# Fitting a nanobody to a MIP18 family-like domain

How does a binder get a grip on a surface made largely of hydrocarbon and sulfur? Such side chains offer few hydrogen bonds, so recognition depends heavily on matching shapes and excluding water. That was the problem posed by a patch of loops and helices on a MIP18 family-like domain-containing protein from Candidatus Bathyarchaeota.

The target: MPAVPSELGELEKAVREAVGKLLDPETGLTFEEMGIIKDVKVQGRSVEVVYRPTSPFCPIALRLGLDIRRAVEAIEGVESVKVVCVEHMMADAINRVVNKERKGKR

The starting nanobody: QVQLQESGGGLVQAGGSLRLSCAASGYTSGPLGFGWYRQAPGKEREFVAAISTGGRTYYADSVKGRFTISRDNAKNTVYLQMNSLKPEDTAVYYCAAIDEDDLLTLYWGQGTQVTVSS

Computed backbone of the complex, before any changes:
């Protein structure tokens, strides 16, 4: 059964809007204005967001990823979220922390 | 606490080379990632280069191809080899570090002066 294009595009659009309006606490600009969001992939009720911090040494890169995860998890109909930090010197460590299972959600 | 000590700065003619070192000491919870920033008079600090705990390197566009960051994990030391130096590279160079287990804290050295004469 083909997915209805507007229904698939509506979840992706909602995710892009939610993460794009997040604010960088150091600049006061939105993630959309700063180009932090690199990609959004939606498969069913699973969402992956790829983001790039403002520099490879950005000291708030973990916070940016946690904010993204929280914003996507708040969207109605989302069942799982994966957040992927790229182009940061601590990306592997950030990706382990930002994608940890949350005990209170279950 | 991590303490960082830079060395290797100085005066050099344009086109010359310098090698900066930064030795880390003190308690660390996990492996360190390192970076170099610089600040020229009247300007904001800017990113120069970084090296991850796994050895992946990153460079600002203005230094790419001329500067090389490297590390010696046994000595807990990071290096910045600076080649083809230009007067615009004149700045105080700061070593910085992030502990893999303390991702929200950035440690800074006191800086070393690099002056490139024309």

Every structure and every verdict on binding here came from computation, not experiment. Residues are numbered sequentially along each chain, without an antibody numbering scheme.

At the start, the target's loop residue Phe57 lay against the binder's Tyr37, Phe47, Ala96, Ile98 and Leu106. The binder's CDR2 loop covered target Met89, while CDR3 reached the neighboring helices. Each design altered the binder and was compared with the parent, meaning the best design up to that point.

## 1. Positions 35, 58 and 104

The first design changed glycine 35 to tryptophan, tyrosine 58 to asparagine and leucine 104 to alanine, and predicted binding was weaker. In the parent, CDR2's Tyr58 lay against target Pro56, Glu87, His88 and Met89 and hydrogen-bonded to the His88 backbone. Asparagine could hardly cover that surface, but the variant had no reliable pose, and no single substitution could be blamed.

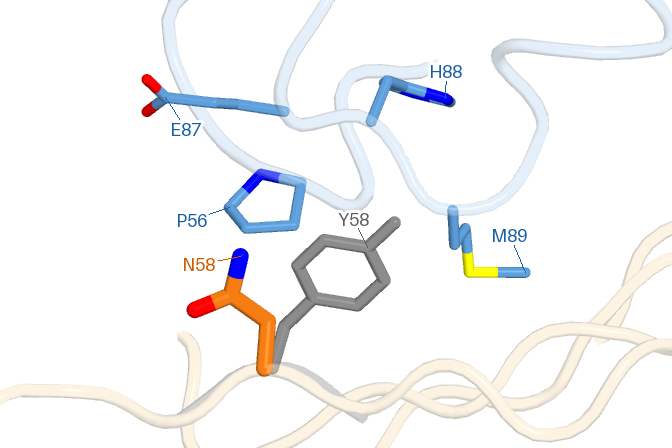
Tyrosine 58 to asparagine, overlaid on the parent's pose near target Pro56, Glu87, His88 and Met89, with the old side chain gray, the new one orange and target residues blue. The close-ups each come from a single predicted structure, whose polar contacts are dashed; some don't hold up in repeat predictions, and the text doesn't count them.

## 2. Positions 99 and 103

Changing aspartate 99 to asparagine and leucine 103 to phenylalanine was predicted to weaken binding. Within CDR3, Asp99 had only grazed target Met90, whereas Leu103 had nestled among target Leu62, Met90, Ala93 and Ile94. A rigid ring may have fitted there poorly, though the new pose was too uncertain to tell.

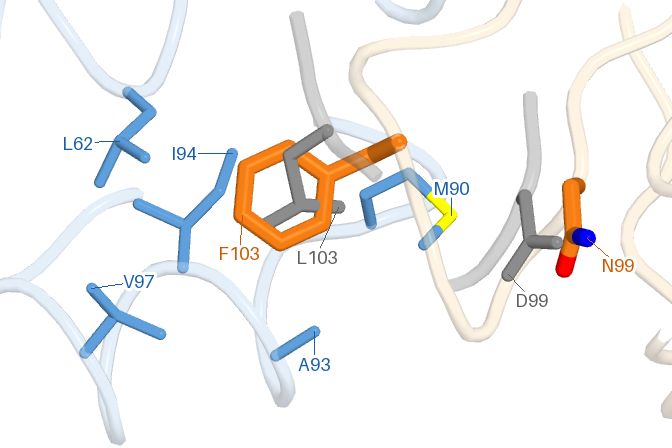
Leucine 103 to phenylalanine and aspartate 99 to asparagine, with target Leu62, Met90, Ala93 and Ile94.

## 3. Positions 35, 50 and 58

With glycine 35 to aspartate, alanine 50 to leucine and tyrosine 58 to glutamate, predicted binding was much weaker. No dependable pose emerged. The substitutions brought negative charge to positions that had faced target Phe57 and Pro56, and added bulk where Ala50 had met target Met89. Either could have been costly.

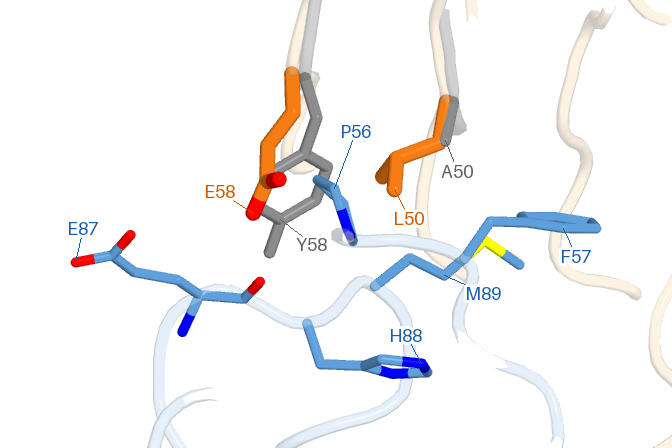
Tyrosine 58 to glutamate and alanine 50 to leucine, overlaid on the parent's pose near target Pro56, Phe57 and Met89.

## 4. Positions 34, 51 and 97

Phenylalanine 34 to tyrosine, isoleucine 51 to tryptophan and alanine 97 to isoleucine together weakened predicted binding. The original residues had only brushed target Phe57 or Met89, and the variant could not be placed reliably. These positions usually point into a nanobody's core, so enlarging them may have disturbed the fold.

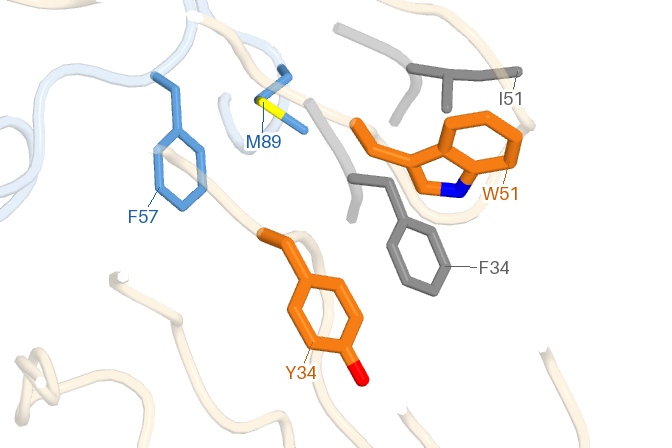
Phenylalanine 34 to tyrosine and isoleucine 51 to tryptophan, with target Phe57 and Met89.

## 5. Positions 51 and 103

This design paired isoleucine 51 to proline with leucine 103 to tyrosine. Predicted binding was weaker, and the pose unresolved. Proline removes a backbone hydrogen-bond donor and might have distorted the start of CDR2, while tyrosine brought a ring and a hydroxyl to Leu103's nonpolar niche.

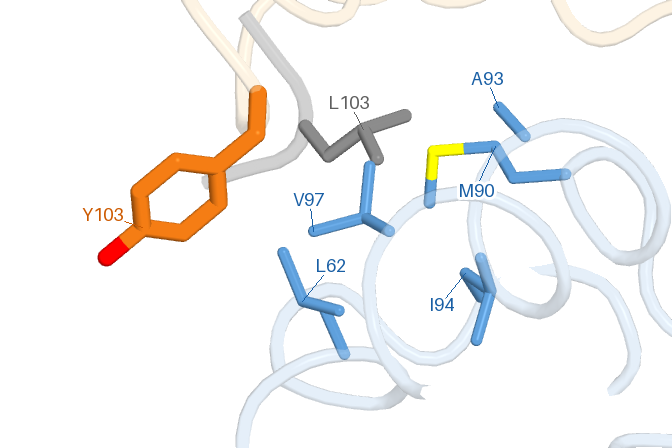
Leucine 103 to tyrosine, with target Leu62, Met90, Ala93 and Ile94.

## 6. Positions 31, 33 and 103

Proline 31 to phenylalanine, glycine 33 to alanine and leucine 103 to proline gave weaker predicted binding, without a trustworthy pose. In CDR1, Pro31 had made no steady contact and Gly33 only marginal ones. Losing Leu103's reach toward the target helices was a plausible cause, as was altered loop shape.

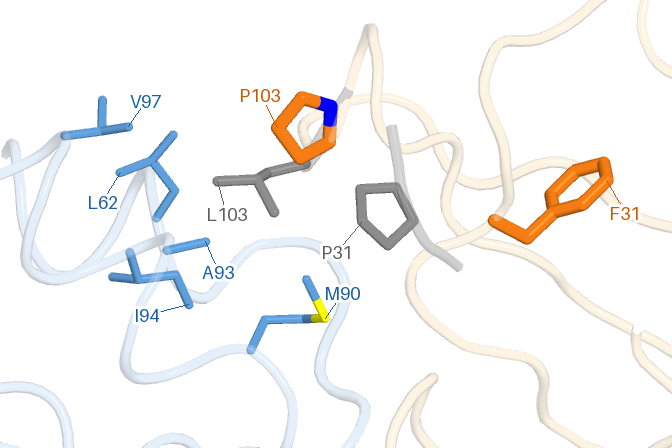
Leucine 103 to proline and proline 31 to phenylalanine, with target Leu62, Met90, Ala93 and Ile94.

## 7. Position 98

Changing isoleucine 98 to leucine left predicted binding about the same. This CDR3 residue kept its contacts with target Met89 and Met90 but lost target Phe57. The isomers are similarly hydrophobic, which may explain the tolerance. The starting design remained the parent.

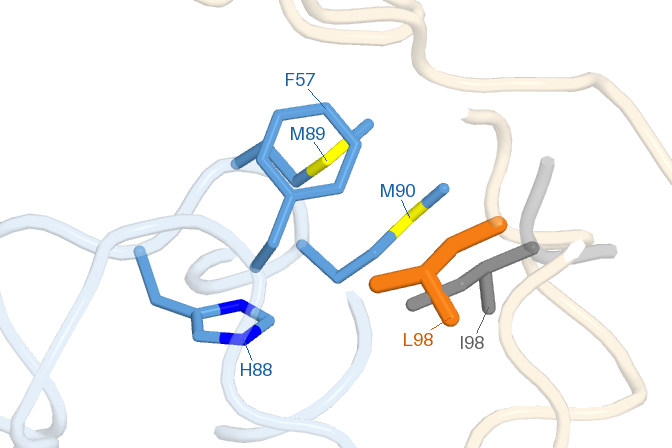
Isoleucine 98 to leucine, with target Phe57, Met89 and Met90.

## 8. Position 106

Changing leucine 106 to tyrosine was predicted to strengthen binding. This CDR3 position gave up target Phe57, settled against target Pro59 and Ile60, and hydrogen-bonded to target Glu26. Tyrosine seemingly suited a spot where nonpolar surface met a carboxylate. Binder Ile98 also gained target Pro59, and binder Ala50 moved from target Met89 to Phe57. This design became the parent.

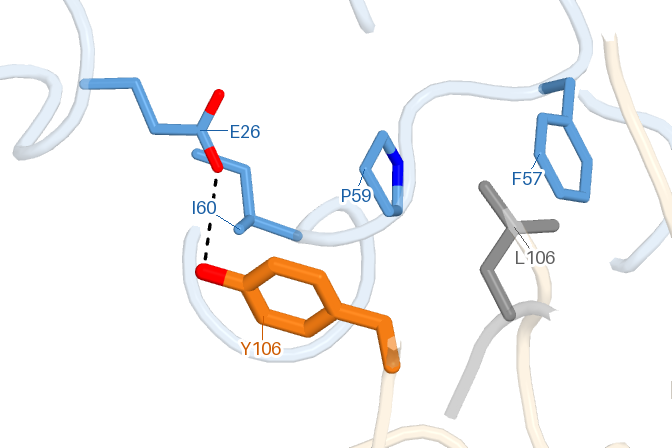
Leucine 106 to tyrosine, with target Glu26, Phe57, Pro59 and Ile60.

## 9. Positions 52, 58 and 103

After serine 52 to asparagine, tyrosine 58 to arginine and leucine 103 to tyrosine, predicted binding was weaker. Asn52 gained packing on target Met89, and Arg58 kept target Pro56 and Met89. Tyr103 reached target Val97 and hydrogen-bonded to target Arg96, but abandoned Leu62 and Ile94, while binder Ile98 lost target Pro59. The new contacts apparently did not repay the lost packing.

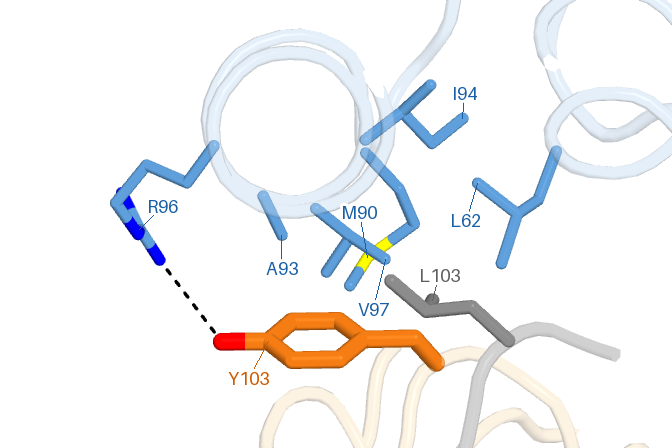
Leucine 103 to tyrosine, with target Leu62, Ile94, Arg96 and Val97.

## 10. Position 35

On its own, glycine 35 to aspartate made predicted binding far weaker. This CDR1 glycine had scarcely touched target Phe57, and the variant had no credible pose. A carboxylate there would probably be stripped of water with no compensating partner. Even a position with little contact could therefore matter greatly.

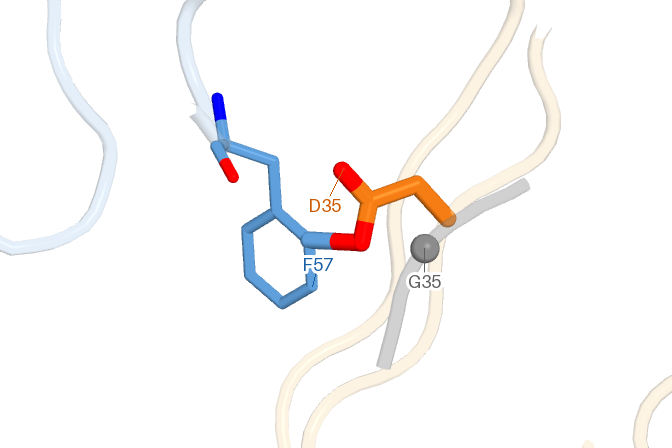
Glycine 35 to aspartate, with target Phe57.

## 11. Positions 97 and 100

Alanine 97 to glutamate and glutamate 100 to phenylalanine were together predicted to weaken binding. Position 97 still only skimmed target Phe57. Glu100 had rested on target Met90, but Phe100 merely grazed target Ala93. Binder Tyr106 gained target Phe57 and a hydrogen bond to the target Cys58 backbone, yet binder Leu103 lost target Met90 and Ile94, and Ile98 lost target Pro59, suggesting that CDR3 had been unseated.

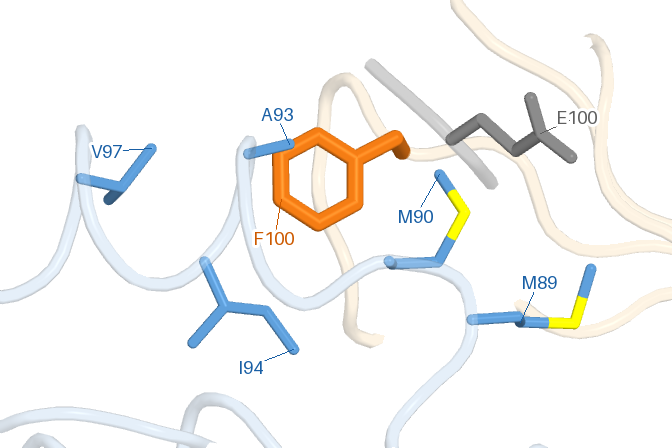
Glutamate 100 to phenylalanine, with target Met90, Ala93 and Ile94.

## 12. Positions 96 and 106

With alanine 96 to valine and tyrosine 106 to serine, predicted binding was far stronger. Val96 met target Phe57, as alanine had. Ser106 surrendered the hydrogen bond to target Glu26 and only brushed target Pro59, and binder Tyr37 lost target Phe57. The contacts did not explain the gain, though valine may have filled the space beside the ring better. Both substitutions were carried forward.

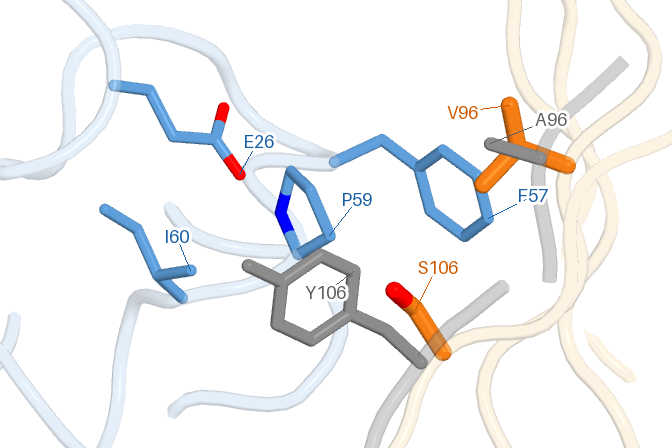
Tyrosine 106 to serine and alanine 96 to valine, with target Glu26, Phe57, Pro59 and Ile60.

## 13. Positions 103 and 104

Leucine 103 to phenylalanine plus leucine 104 to isoleucine greatly weakened predicted binding. Phe103 traded target Ile94 for Val97, while Ile104 kept target Leu62 but lost Arg63. Both new residues were hydrophobic, so shape was the likelier problem, although their effects could not be separated.

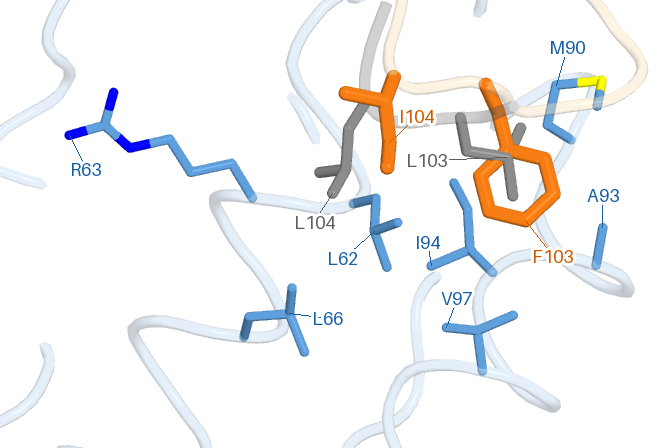
Leucine 103 to phenylalanine and leucine 104 to isoleucine, with target Leu62, Arg63, Ile94 and Val97.

## 14. Positions 98 and 106

When isoleucine 98 to threonine accompanied serine 106 to arginine, predicted binding was much weaker and the pose indeterminate. Ile98 had bridged target Phe57, Pro59 and Met90, a role probably ill suited to smaller, polar threonine. Arginine also put a long, charged chain where serine had hardly touched the target.

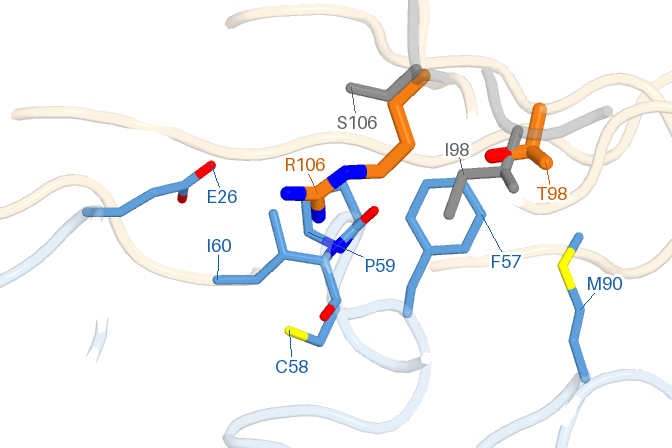
Isoleucine 98 to threonine and serine 106 to arginine, overlaid on the parent's pose near target Phe57, Pro59 and Met90.

## 15. Positions 33, 34 and 106

Glycine 33 to asparagine, phenylalanine 34 to methionine and serine 106 to alanine strengthened predicted binding. Asn33 packed against target Met89 and Met90, which glycine had only skirted, and binder Ala50 regained target Met89. Positions 34 and 106 stayed marginal. Better coverage of the methionines was a reasonable explanation, though no substitution was isolated. All three entered the new parent.

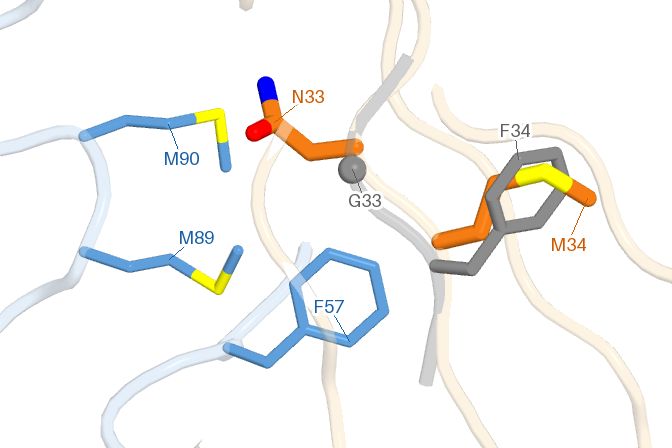
Glycine 33 to asparagine and phenylalanine 34 to methionine, with target Phe57, Met89 and Met90.

## 16. Position 103

Changing leucine 103 to valine was predicted to weaken binding. Valine kept target Leu62 and picked up Met90, but lost Ala93 and Ile94. It was presumably too short to span the gap between the target helices.

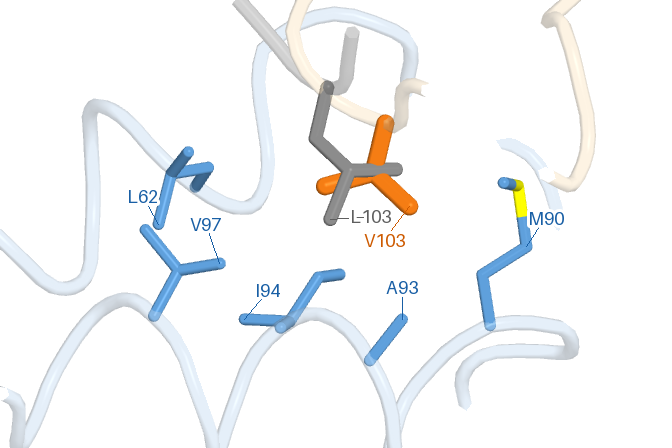
Leucine 103 to valine, with target Leu62, Met90, Ala93 and Ile94.

## 17. Position 96

The reversal, valine 96 to alanine, gave weaker predicted binding. Both residues touched target Phe57, and with alanine, binder Tyr37 gained that ring and binder Trp108 gained target Pro59. Valine thus contributed in its own right, perhaps through a snugger fit that added contacts elsewhere could not replace.

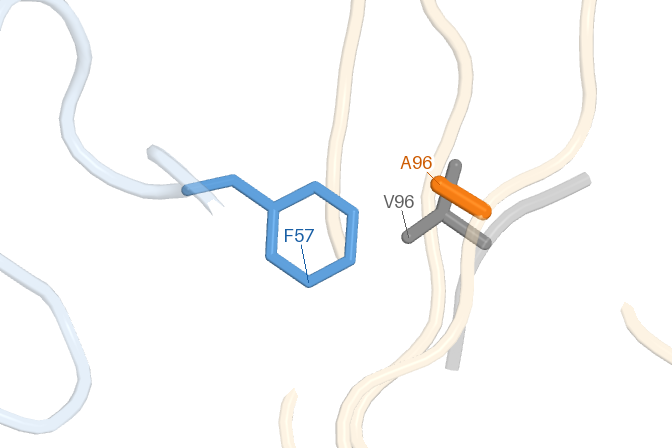
Valine 96 to alanine, with target Phe57.

## 18. Position 106

With alanine 106 to leucine, predicted binding was far weaker. Leucine packed on target Pro59, which alanine had only grazed, so the contacts did not account for the loss. Size alone was no answer either, since tyrosine had earlier outperformed leucine. Leucine's branched shape may have been awkward here.

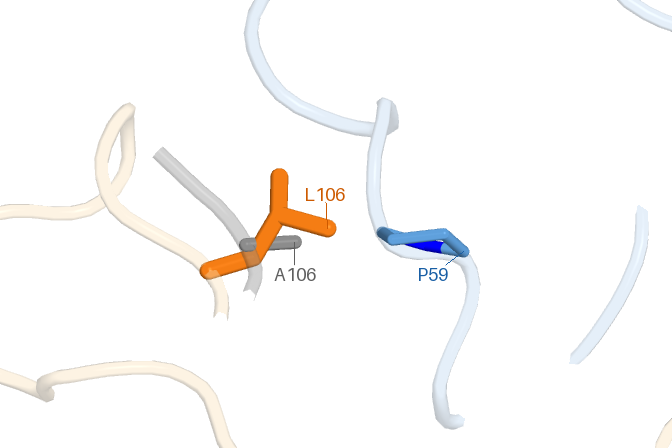
Alanine 106 to leucine, with target Pro59.

## 19. Positions 33 and 35

Asparagine 33 to phenylalanine and glycine 35 to tyrosine were predicted to weaken binding greatly. Phe33 kept only target Met90, while Tyr35 pressed on target Phe57 and Met89. The pose shifted: binder Leu104 reached target Leu66, but binder Tyr37 lost its hydrogen bond to target Ser55, and Phe47 lost target Ser55 and Pro56. The added rings may have levered the framework away.

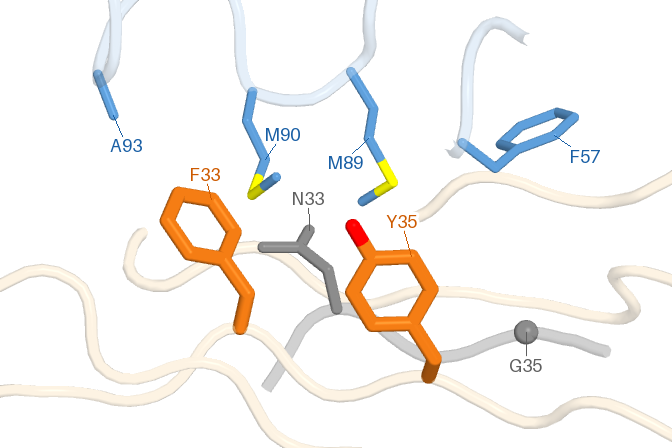
Asparagine 33 to phenylalanine and glycine 35 to tyrosine, with target Phe57, Met89 and Met90.

## What this target asks of a binder

Design 15 was the best overall, with a confidently modelled interface and far stronger predicted binding than the start. It carried glycine 33 to asparagine, phenylalanine 34 to methionine, alanine 96 to valine and leucine 106 to alanine.

Its sequence: QVQLQESGGGLVQAGGSLRLSCAASGYTSGPLNMGWYRQAPGKEREFVAAISTGGRTYYADSVKGRFTISRDNAKNTVYLQMNSLKPEDTAVYYCVAIDEDDLLTAYWGQGTQVTVSS

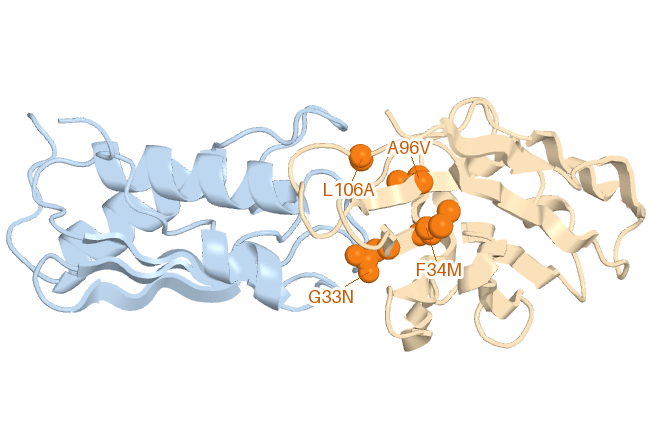
The final complex, with the target pale blue, the binder pale orange and side chains differing from the start as orange spheres.

The predictions favored a close nonpolar fit around target Phe57, supplied by the binder's Phe47, Ala50, Val96 and Ile98. Valine outperformed alanine at 96, and leucine was tolerated at 98. Binder Tyr37 added hydrogen bonds to target Ser55 and the Phe57 backbone. Binder Tyr58 covered target Pro56 and Met89, and Asn33 lay across target Met89 and Met90.

At the target helices, the predictions favored leucine at binder position 103, spanning target Leu62, Ala93 and Ile94, with binder Leu104 also on Leu62. The best designs kept glycine at 35 and had a small residue at 106.

The clearest things to avoid were aspartate at 35, valine at 103 and leucine at 106. Rings at 35 or 103 also fared poorly, though always alongside other substitutions. Across these predictions, how well a side chain fitted appeared to matter more than how much it touched.